# Reading a nanobody interface on ribosome-binding factor A, one substitution at a time

The surface at stake here is a mixed one. Part of it is oily, formed by isoleucines and methionines on a helix and a neighbouring strand. Around that patch sit acidic side chains, and a nearby loop offers its backbone. A binder must satisfy grease, negative charge and exposed backbone together.

The target is ribosome-binding factor A from a Patescibacteria group bacterium, a protein family known for helping small ribosomal subunits mature. The binder is a nanobody, numbered sequentially along the chain shown.

Nothing here was measured in a lab: the structures are computed, and each effect is judged by how a structure prediction model scores the interface.

Target sequence: MSKQRHTILTQHLQELAATFVNTQSNKTSLITITNTELAHSLDKIIFYVSVFPETAEGPAIGFLMRKRGECKKYLREKSNINHIPHVEFMIDEGEKSRRRVDELLSE

Starting nanobody: QVQLQESGGGLVQPGGSLRLSCAASGFTVSDAYMRWYRQAPGEEREFVAFIYPGSDTTNYADSVKGRFTISRDNGKNTLYLQMNSLKPEDTAVYFCVASPPDSPTSWGQGTQVTVSS

A model of the two together, with the target as the first chain:
């Protein structure tokens, strides 16, 4: 797969996942997708998130892990892609990973 | 309540190894988002490694990848950090950090690691 196609797909899936996370309105914390990694094999996608307040990271990760299947279903329904990668959520812990999506897409 | 007890720090020469332990009580380690952080003198706290609840999924700061390994022993309710190929830049107080699904994030008191010739 070309680098341009991989970048466009990653951006598209991140935008859809951000919408999915935002529609989960029954939470007491703010969850923001800050970075996304799509495996070259297209079998796995990792959405990195920040959680505010930071003390709510445990509950937030527990919630997101339970929603991985629903997120994958949402991505399939809202995209024109036959095979959606397995979805993972991770807390964005590194300084290098806190940059916005536009840095990853500028390639 | 949630309690975290770190141990295993000490003085080691460059290239050496240490294993840090974090004994946990008040929650089940395998259910929690567990991390190691470190803080060098005059610096902000820095992420080192995490391990996901319910799985073996891990990740590391770039500065420690390939040298450090986070793990847990669910039978002992204990989190570990195996540190190999230690460098002077790894000198810091190392903190165990727990984010259980039903509790606020908690920090241990820290254990000092000093890498010096």
């Amino acid at each position: 797969m070309s680098k341009q196609r991989h970048t466009i797909l990653t951006q598209h899936l991140q935008e859809l996942a951000a919408t999915f996370v935002n529609t989960q309105s029954n939470k007491t914390s703010l969850i923001t997708i800050t970075n996304t990694e799509l495996a070259h094999s297209l079998d796995k996608i990792i959405f990195y998130v920040s959680v505010f307040p930071e003390t709510a990271e445990g509950p937030a990760i527990g919630f997101l892990m339970r929603k991985r299947g629903e997120c994958k279903k949402y991505l399939r329904e809202k995209s024109n892609i036959n095979h959606i990668p397995h979805v993972e959520f991770m807390i964005d812990e590194g300084e290098k990973s806190r940059r916005r999506v536009d840095e990853l897409l500028s390639e | 309540q949630v309690q975290l007890q770190e141990s295993g720090g000490g003085l080691v020469q460059p290239g050496g190894s240490l294993r840090l332990s974090c004994a946990a009580s008040g929650f089940t380690v395998s259910d929690a988002y567990m991390r190691w952080y470190r803080q060098a003198p005059g610096e902000e706290r820095e992420f080192v490694a995490f391990i996901y609840p319910g799985s073996d999924t891990t990740n590391y700061a770039d500065s420690v990848k390939g040298r450090f390994t986070i793990s847990r022993d669910n039978g002992k309710n204990t989190l570990y950090l195996q540190m190999n190929s230690l460098k002077p830049e790894d000198t810091a107080v190392y903190f165990c950090v727990a984010s259980p699904p039903d509790s606020p994030t908690s920090w241990g008191q820290g254990t000092q690691v000093t890498v010096s010739s």

In the starting model, the binder's CDR1 residue R35 forms salt bridges with target E57 and E93. Its neighbour Y33 rests on target I91 and hydrogen-bonds to E93, which also meets the binder's framework residues Y37 and F47. From CDR2, F50 and Y52 cover target M90, Y52 also reaches F89, and P53 sits against I61 and M65. In CDR3, T105 hydrogen-bonds to the backbone of target E54 and pairs backbone to backbone with T55.

Each round changes the best design so far and is compared with it. Try to guess each result before reading on.

## Round 1: Y52W

Binder residue Y52, in CDR2, lies against target F89 and M90. This substitution swaps one aromatic side chain for a larger one.

Y52W on this binder is predicted to bind the target more tightly. W52 keeps both contacts and adds target I61 and I91, while binder T57 now touches M90. The larger ring probably helps by covering more of the oily patch. W52 is carried forward.

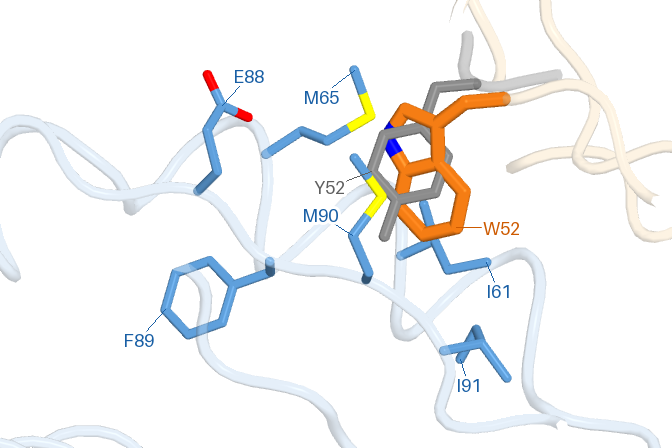
Close-up of Y52W, with the old side chain in gray, the new one in orange and target residues I61, M65, E88, F89, M90 and I91 in blue. Each close-up shows one of several predicted models, with close polar atoms joined by dashes; the description keeps to bonds found in a majority of the models.

## Round 2: Y33I

Binder Y33, in CDR1, contacts target I61 and I91 and hydrogen-bonds to E93. Isoleucine is oily too, but has neither a ring nor a hydroxyl.

If Y33I is introduced into the binder, binding is predicted to weaken greatly. The model no longer finds a reliable placement on the target, so there are no new contacts to interpret. Losing the tyrosine's mix of aromatic and polar character is a likely cause. Y33 stays.

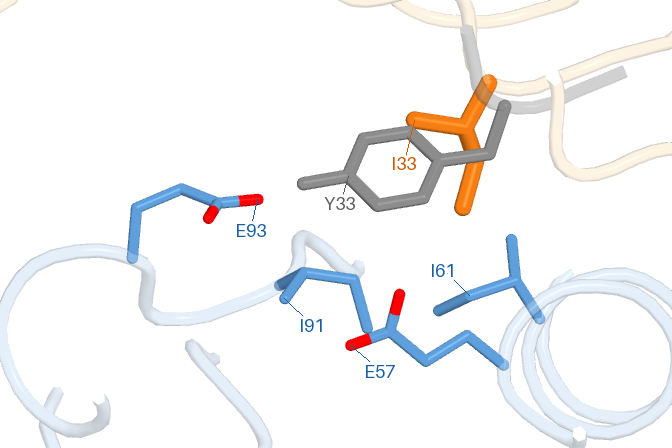
Close-up of Y33I beside target residues E57, I61, I91 and E93.

## Round 3: F50D + P101I

Two binder residues change together. F50, in CDR2, rests on target M90 and E93; P101, in CDR3, lightly touches G58 and P59. The first becomes acidic, the second a branched, oily side chain.

With F50D + P101I, the predicted affinity of the binder for the target falls sharply. No dependable docking emerges. An acid facing target E93 could be unfavorable, but the pair cannot show which substitution is responsible. Both are dropped.

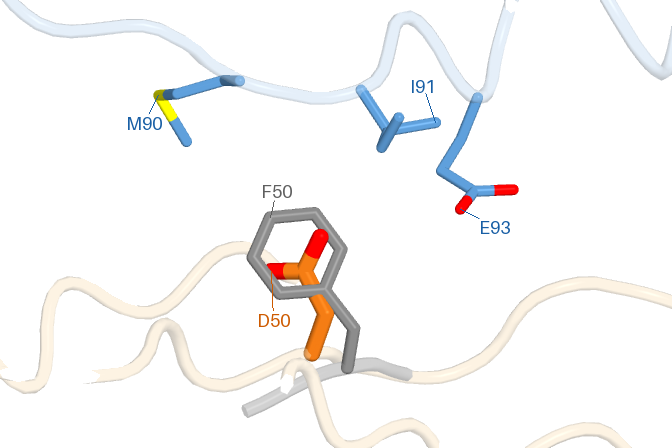
Close-up of F50D, from the F50D + P101I variant, with target residues M90, I91 and E93.

## Round 4: S99L

Binder S99, in CDR3, is a small polar residue resting against target E57. Leucine is bulkier and oily.

With S99L, the binder likely ranks far below the best design so far, according to the predictions. The model offers no trustworthy pose. Leucine's size and lack of polarity probably suit this spot beside a charged residue poorly. S99 remains.

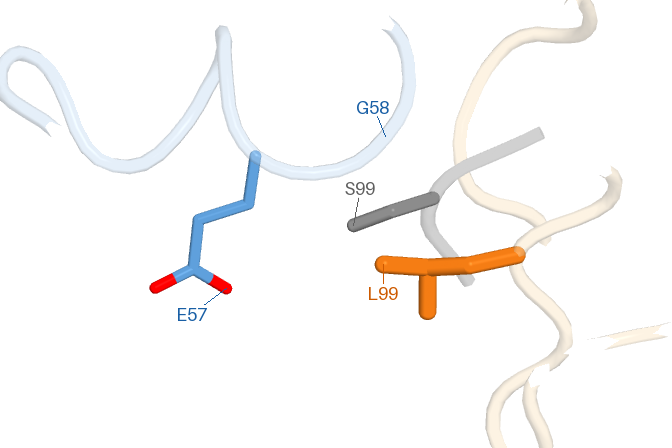
Close-up of S99L beside target residues E57 and G58.

## Round 5: P53F + P100A

Binder P53, in CDR2, sits on target M65, while P100, in CDR3, brushes G58 and P59. One proline gives way to a large aromatic, the other to a small alanine.

The binder bearing P53F + P100A is predicted to underperform the best design so far by a wide margin. Yet F53 reaches both I61 and M65, Y33 touches E93 more closely, and binder D102 gains a salt bridge with target R66 and a backbone pairing with G58. A100 still grazes G58, but T105 loses its backbone pairing with T55. That loss may contribute, though the pair leaves the blame unassigned. Neither substitution is kept.

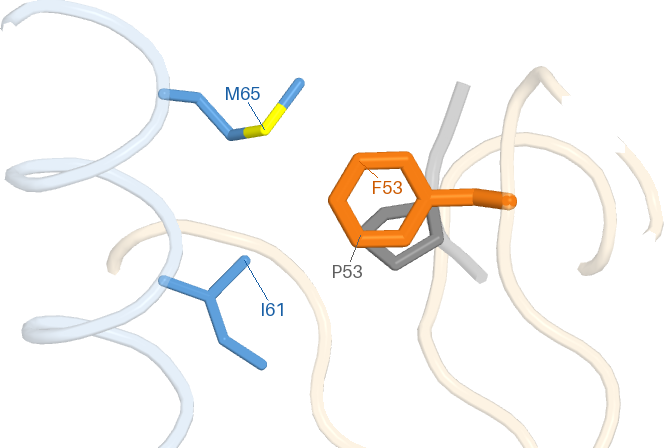
Close-up of P53F, from the P53F + P100A variant, with target residues I61 and M65.

## Round 6: T105Y

Binder T105, in CDR3, uses its side chain to hydrogen-bond to the backbone of target E54. Its own backbone pairs with that of T55, which it also packs against.

The T105Y variant looks like a worse binder than the best design so far in the predictions. Y105 rests on E54 and T55 and keeps the backbone pairing, but the side-chain hydrogen bond to E54 is gone. That loss is a plausible reason for the drop. T105 stays.

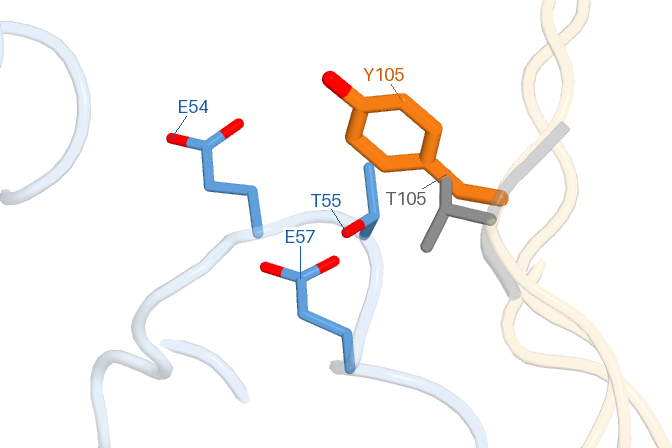
Close-up of T105Y beside target residues E54, T55 and E57.

## Round 7: W52I

Binder W52, gained in the first round, spans target I61, F89, M90 and I91. Isoleucine keeps the oily character but removes the aromatic ring.

W52I on this binder is predicted to bind the target much more loosely. The modelled complex loses any well-defined arrangement. Isoleucine is probably too small to cover what the ring covered. W52 is retained.

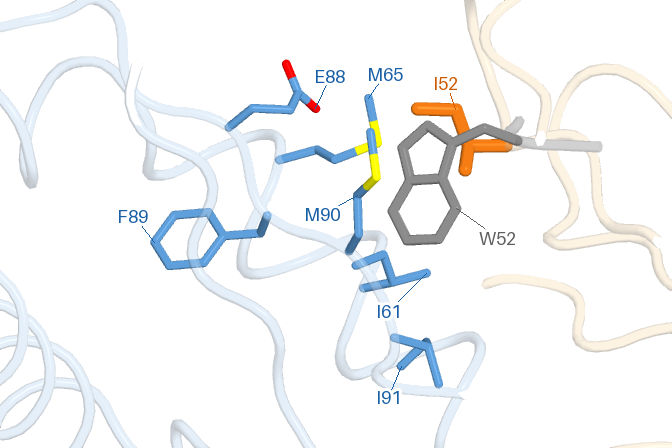
Close-up of W52I with target residues I61, M65, E88, F89, M90 and I91.

## Round 8: Y33R

Position 33 in CDR1 returns, with tyrosine still touching target I61 and I91 and hydrogen-bonded to E93. Arginine brings a positive charge near that acid.

If Y33R is introduced into the binder, binding is predicted to weaken greatly. Again the model cannot place the binder with confidence. Charge attraction to E93 apparently does not make up for losing the aromatic ring beside the isoleucines. Y33 stays.

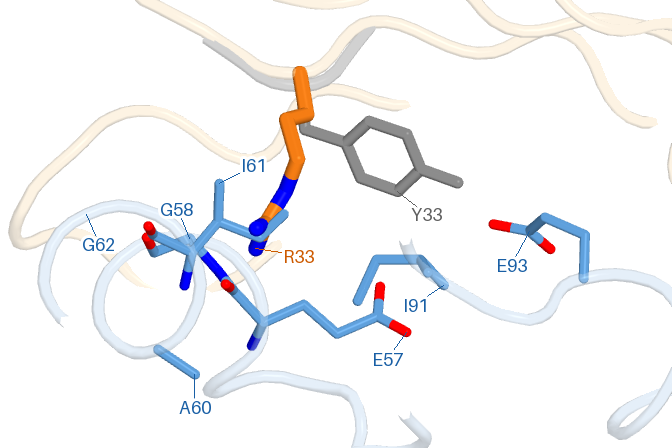
Close-up of Y33R, laid onto the earlier design's pose, with target residues E57, G58, A60, I61, G62, I91 and E93.

## Round 9: T57M

Binder T57, in CDR2, touches target M90. Methionine is longer and oilier.

With T57M, the predicted affinity of the binder for the target falls. M57 still meets M90 and now also lies against E88. More contact does not bring a better result here, perhaps because an oily side chain gains little beside a charged one. T57 is kept.

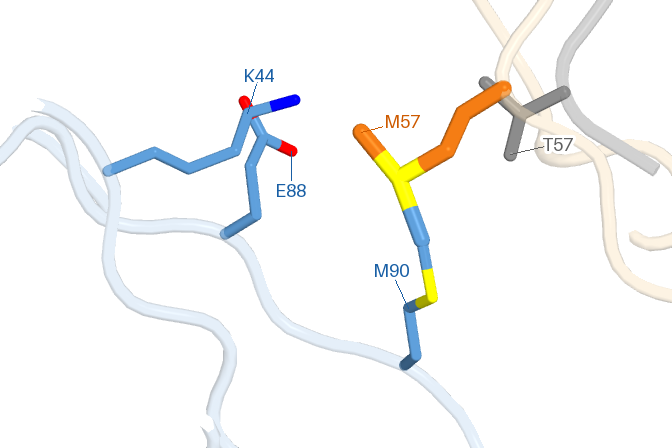
Close-up of T57M beside target residues K44, E88 and M90.

## Round 10: P53F

This round makes the CDR2 substitution P53F alone. The binder's proline contacts target M65.

With P53F, the binder likely ranks below the best design so far, by prediction. F53 covers I61 as well as M65, and Y33 gains contact with E93, so the contacts do not explain the loss. The drop is smaller than when P100A came along, which suggests that P100A adds a cost of its own. P53 stays.

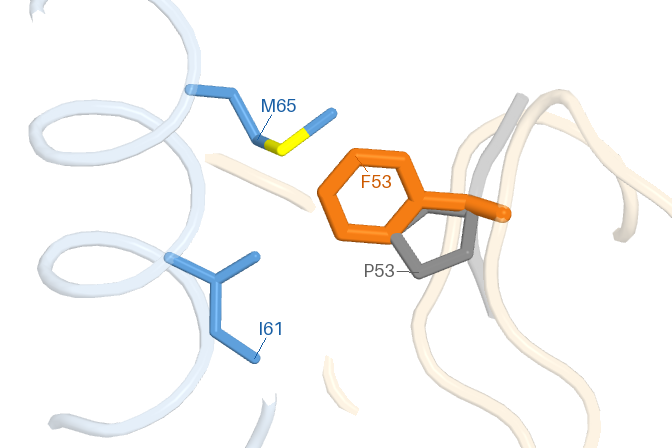
Close-up of P53F as a single substitution, with target residues I61 and M65.

## Round 11: S99D

Binder S99, in CDR3, again starts against target E57. Aspartate is still fairly small, but negatively charged.

The binder bearing S99D is predicted to underperform the best design so far by a wide margin. No convincing pose survives. Repulsion between the new acid and E57 is the likely problem. S99 remains.

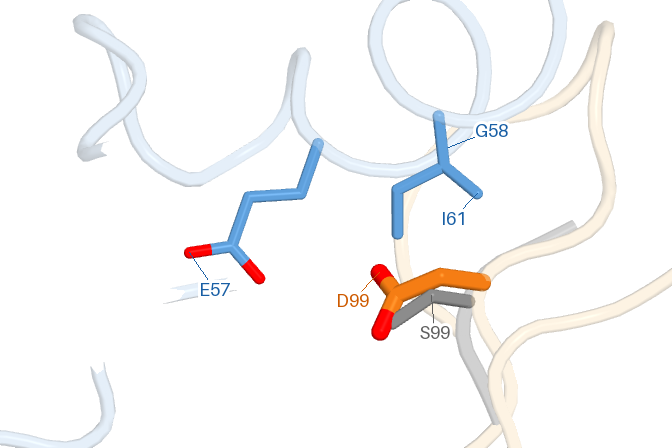
Close-up of S99D beside target residues E57, G58 and I61.

## Round 12: T57I

Binder T57, still touching target M90 from CDR2, now becomes a branched, oily residue.

The T57I variant looks like neither a better nor a worse binder than the best design so far, as predicted. I57 makes the same contact with M90 and nothing new, which fits the flat result. With no gain to bank, T57 is kept.

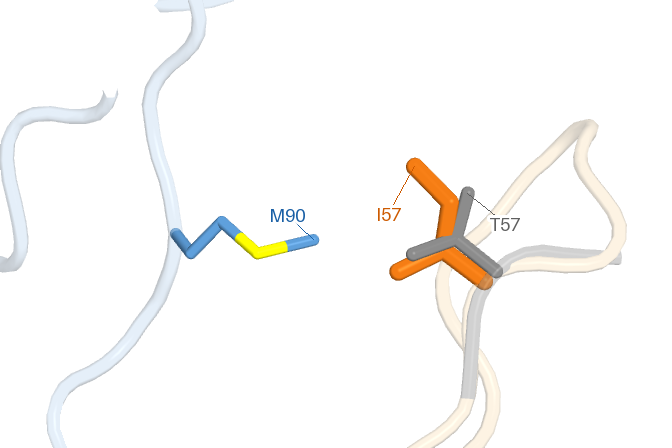
Close-up of T57I beside target residue M90.

## Round 13: F50D + W52Y

Two CDR2 residues change together. Binder F50 lies on target M90 and E93; W52 covers I61, F89, M90 and I91. The first becomes acidic, and the second returns to its original tyrosine.

F50D + W52Y on this binder is predicted to bind the target more tightly. D50 only grazes E93. Y52 keeps I61 and M90, and its side chain hydrogen-bonds to the backbone of I91. P53 gains contact with I61, while Y33 loses it. The new hydrogen bond may help, but the two effects cannot be separated. Both substitutions are carried forward.

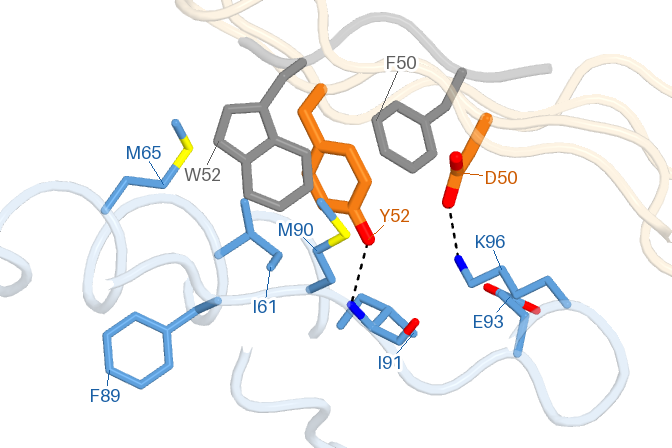
Close-up of F50D + W52Y with target residues I61, M65, F89, M90, I91, E93 and K96.

## Round 14: P101I

The CDR3 substitution P101I now appears alone. Binder P101 lightly touches target G58 and P59.

If P101I is introduced into the binder, binding is predicted to improve. I101 settles against target G62, a firmer contact than the proline had. A larger oily side chain probably fills this spot better. I101 joins the best design so far.

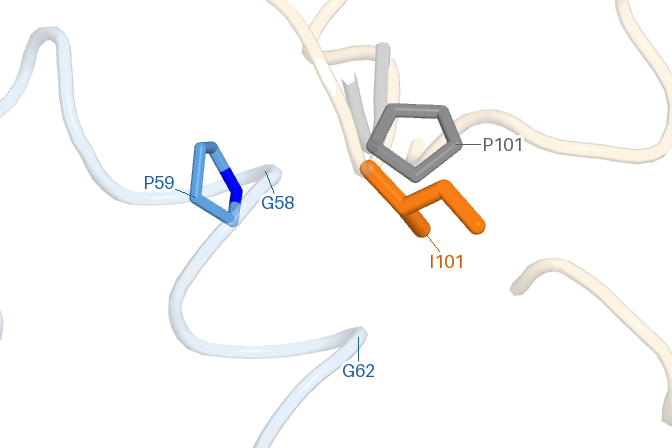
Close-up of P101I beside target residues G58, P59 and G62.

## Round 15: R35G

Binder R35, in CDR1, holds salt bridges with target E57 and E93. Glycine has no side chain to offer.

With R35G, the predicted affinity of the binder for the target falls sharply, and the model finds no reliable pose. Leaving two acids without their positive partner is the likely reason. R35 stays.

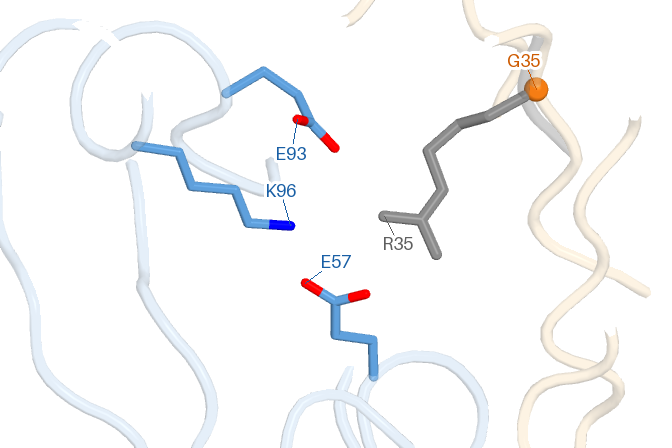
Close-up of R35G, laid onto the earlier design's pose, with target residues E57, E93 and K96.

## Round 16: R35N + T57V

Binder R35 again starts with its salt bridges to target E57 and E93, while T57 just grazes M90. Asparagine is polar but uncharged; valine is small and oily.

With R35N + T57V, the binder likely ranks far below the best design so far, by prediction. The pose shifts, N35 scarcely reaches E93, and V57 still only grazes M90. Binder D50 ends up near E93, acid beside acid. The missing positive charge is the likelier culprit, though the pair does not prove it. Both are dropped.

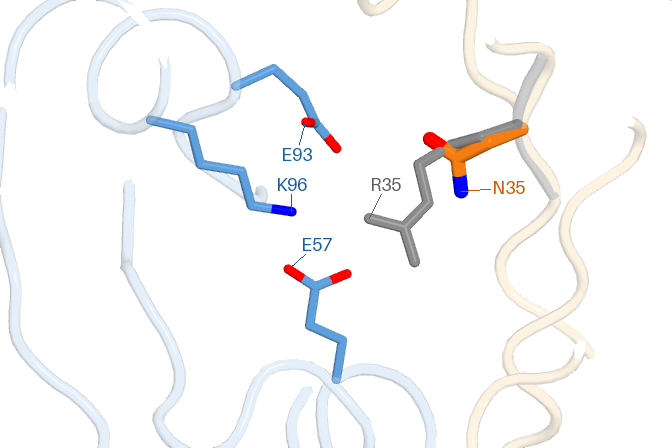
Close-up of R35N, from the R35N + T57V variant, with target residues E57, E93 and K96.

## Round 17: I101S

Binder I101, in CDR3, rests on target G62. Serine is smaller and polar.

The binder bearing I101S is predicted to underperform the best design so far. S101 loses G62 and only skims G58 and P59, much as the original proline did. Too little oily surface is the probable reason. I101 is kept.

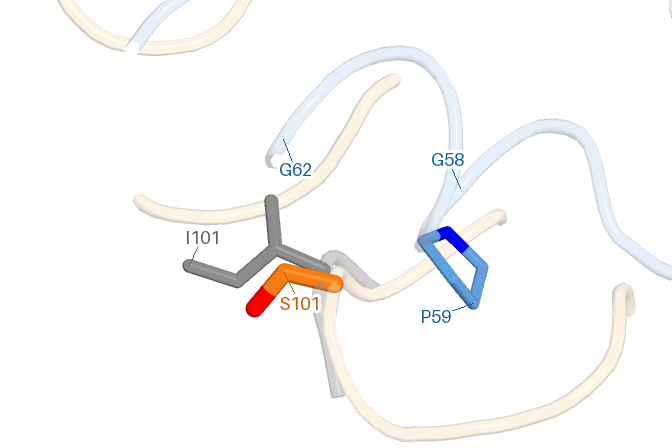
Close-up of I101S beside target residues G58, P59 and G62.

## Round 18: S99Y + P100D

Two neighbours in CDR3 change. Binder S99 sits against target E57, and P100 brushes G58 and P59. They become a large aromatic and an acid.

The S99Y + P100D variant looks like a much worse binder than the best design so far in the predictions. The binder adopts a different pose, with Y99 on G58 and P59 and D100 barely near R66. Tyrosine's bulk may displace the loop, but the two effects stay entangled. Neither is kept.

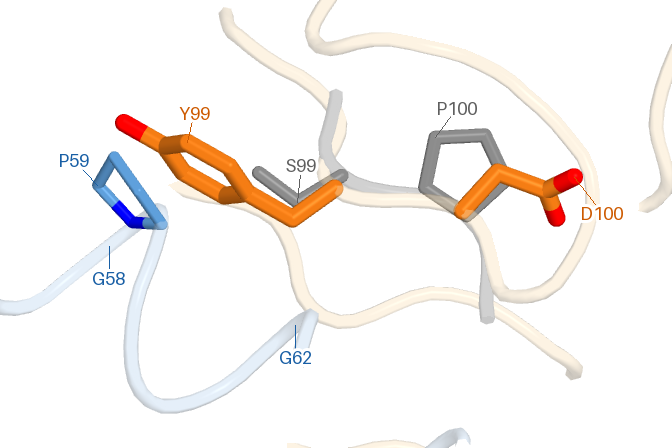
Close-up of S99Y + P100D, with the old binder laid onto the new pose and target residues G58, P59 and G62.

## The best design overall

The best design is the one reached in round 14. It differs from the start by F50D and P101I, and is predicted to be far better, with moderate confidence in its modelled interface.

Final nanobody: QVQLQESGGGLVQPGGSLRLSCAASGFTVSDAYMRWYRQAPGEEREFVADIYPGSDTTNYADSVKGRFTISRDNGKNTLYLQMNSLKPEDTAVYFCVASPIDSPTSWGQGTQVTVSS

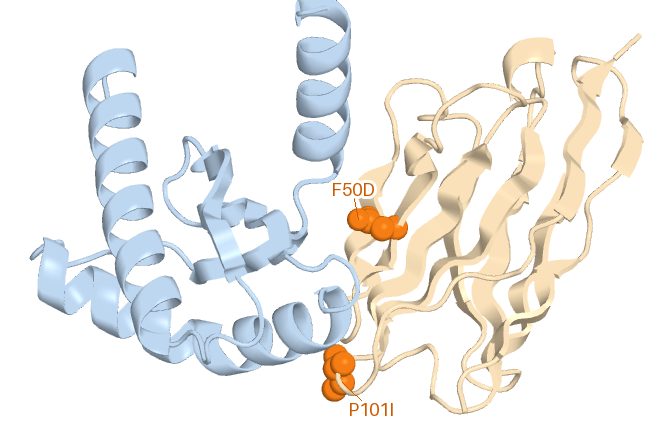
The whole final complex, with the target in pale blue, the binder in pale orange and the side chains that differ from the start as orange spheres.

## What this target wants from a binder

The predictions favor a positive charge at binder position 35, facing target E57 and E93. Removing it was costly both times, though once alongside another change. Position 33 favors tyrosine, which combines a ring for I91 with a hydrogen bond to E93; neither an oily nor a charged replacement sufficed.

Position 52 wants an aromatic over I61 and M90, and its best partner depends on position 50. D50 and I101 failed beside W52 but succeed beside Y52, so substitutions should be judged in context. Why D50 helps remains unclear from the contacts.

At position 53, proline is favored over phenylalanine. Position 57 tolerates isoleucine but not methionine. Position 99 favors a small, uncharged residue beside E57: leucine and aspartate each failed, and tyrosine failed in a pair. Position 100 seems best left as proline, on evidence from paired changes. Position 101 favors an oily side chain against G62, and position 105 favors threonine, which can hydrogen-bond to the backbone of E54.

Above all, avoid adding negative charge near E57, giving up the arginine, or trading contact quality for sheer size.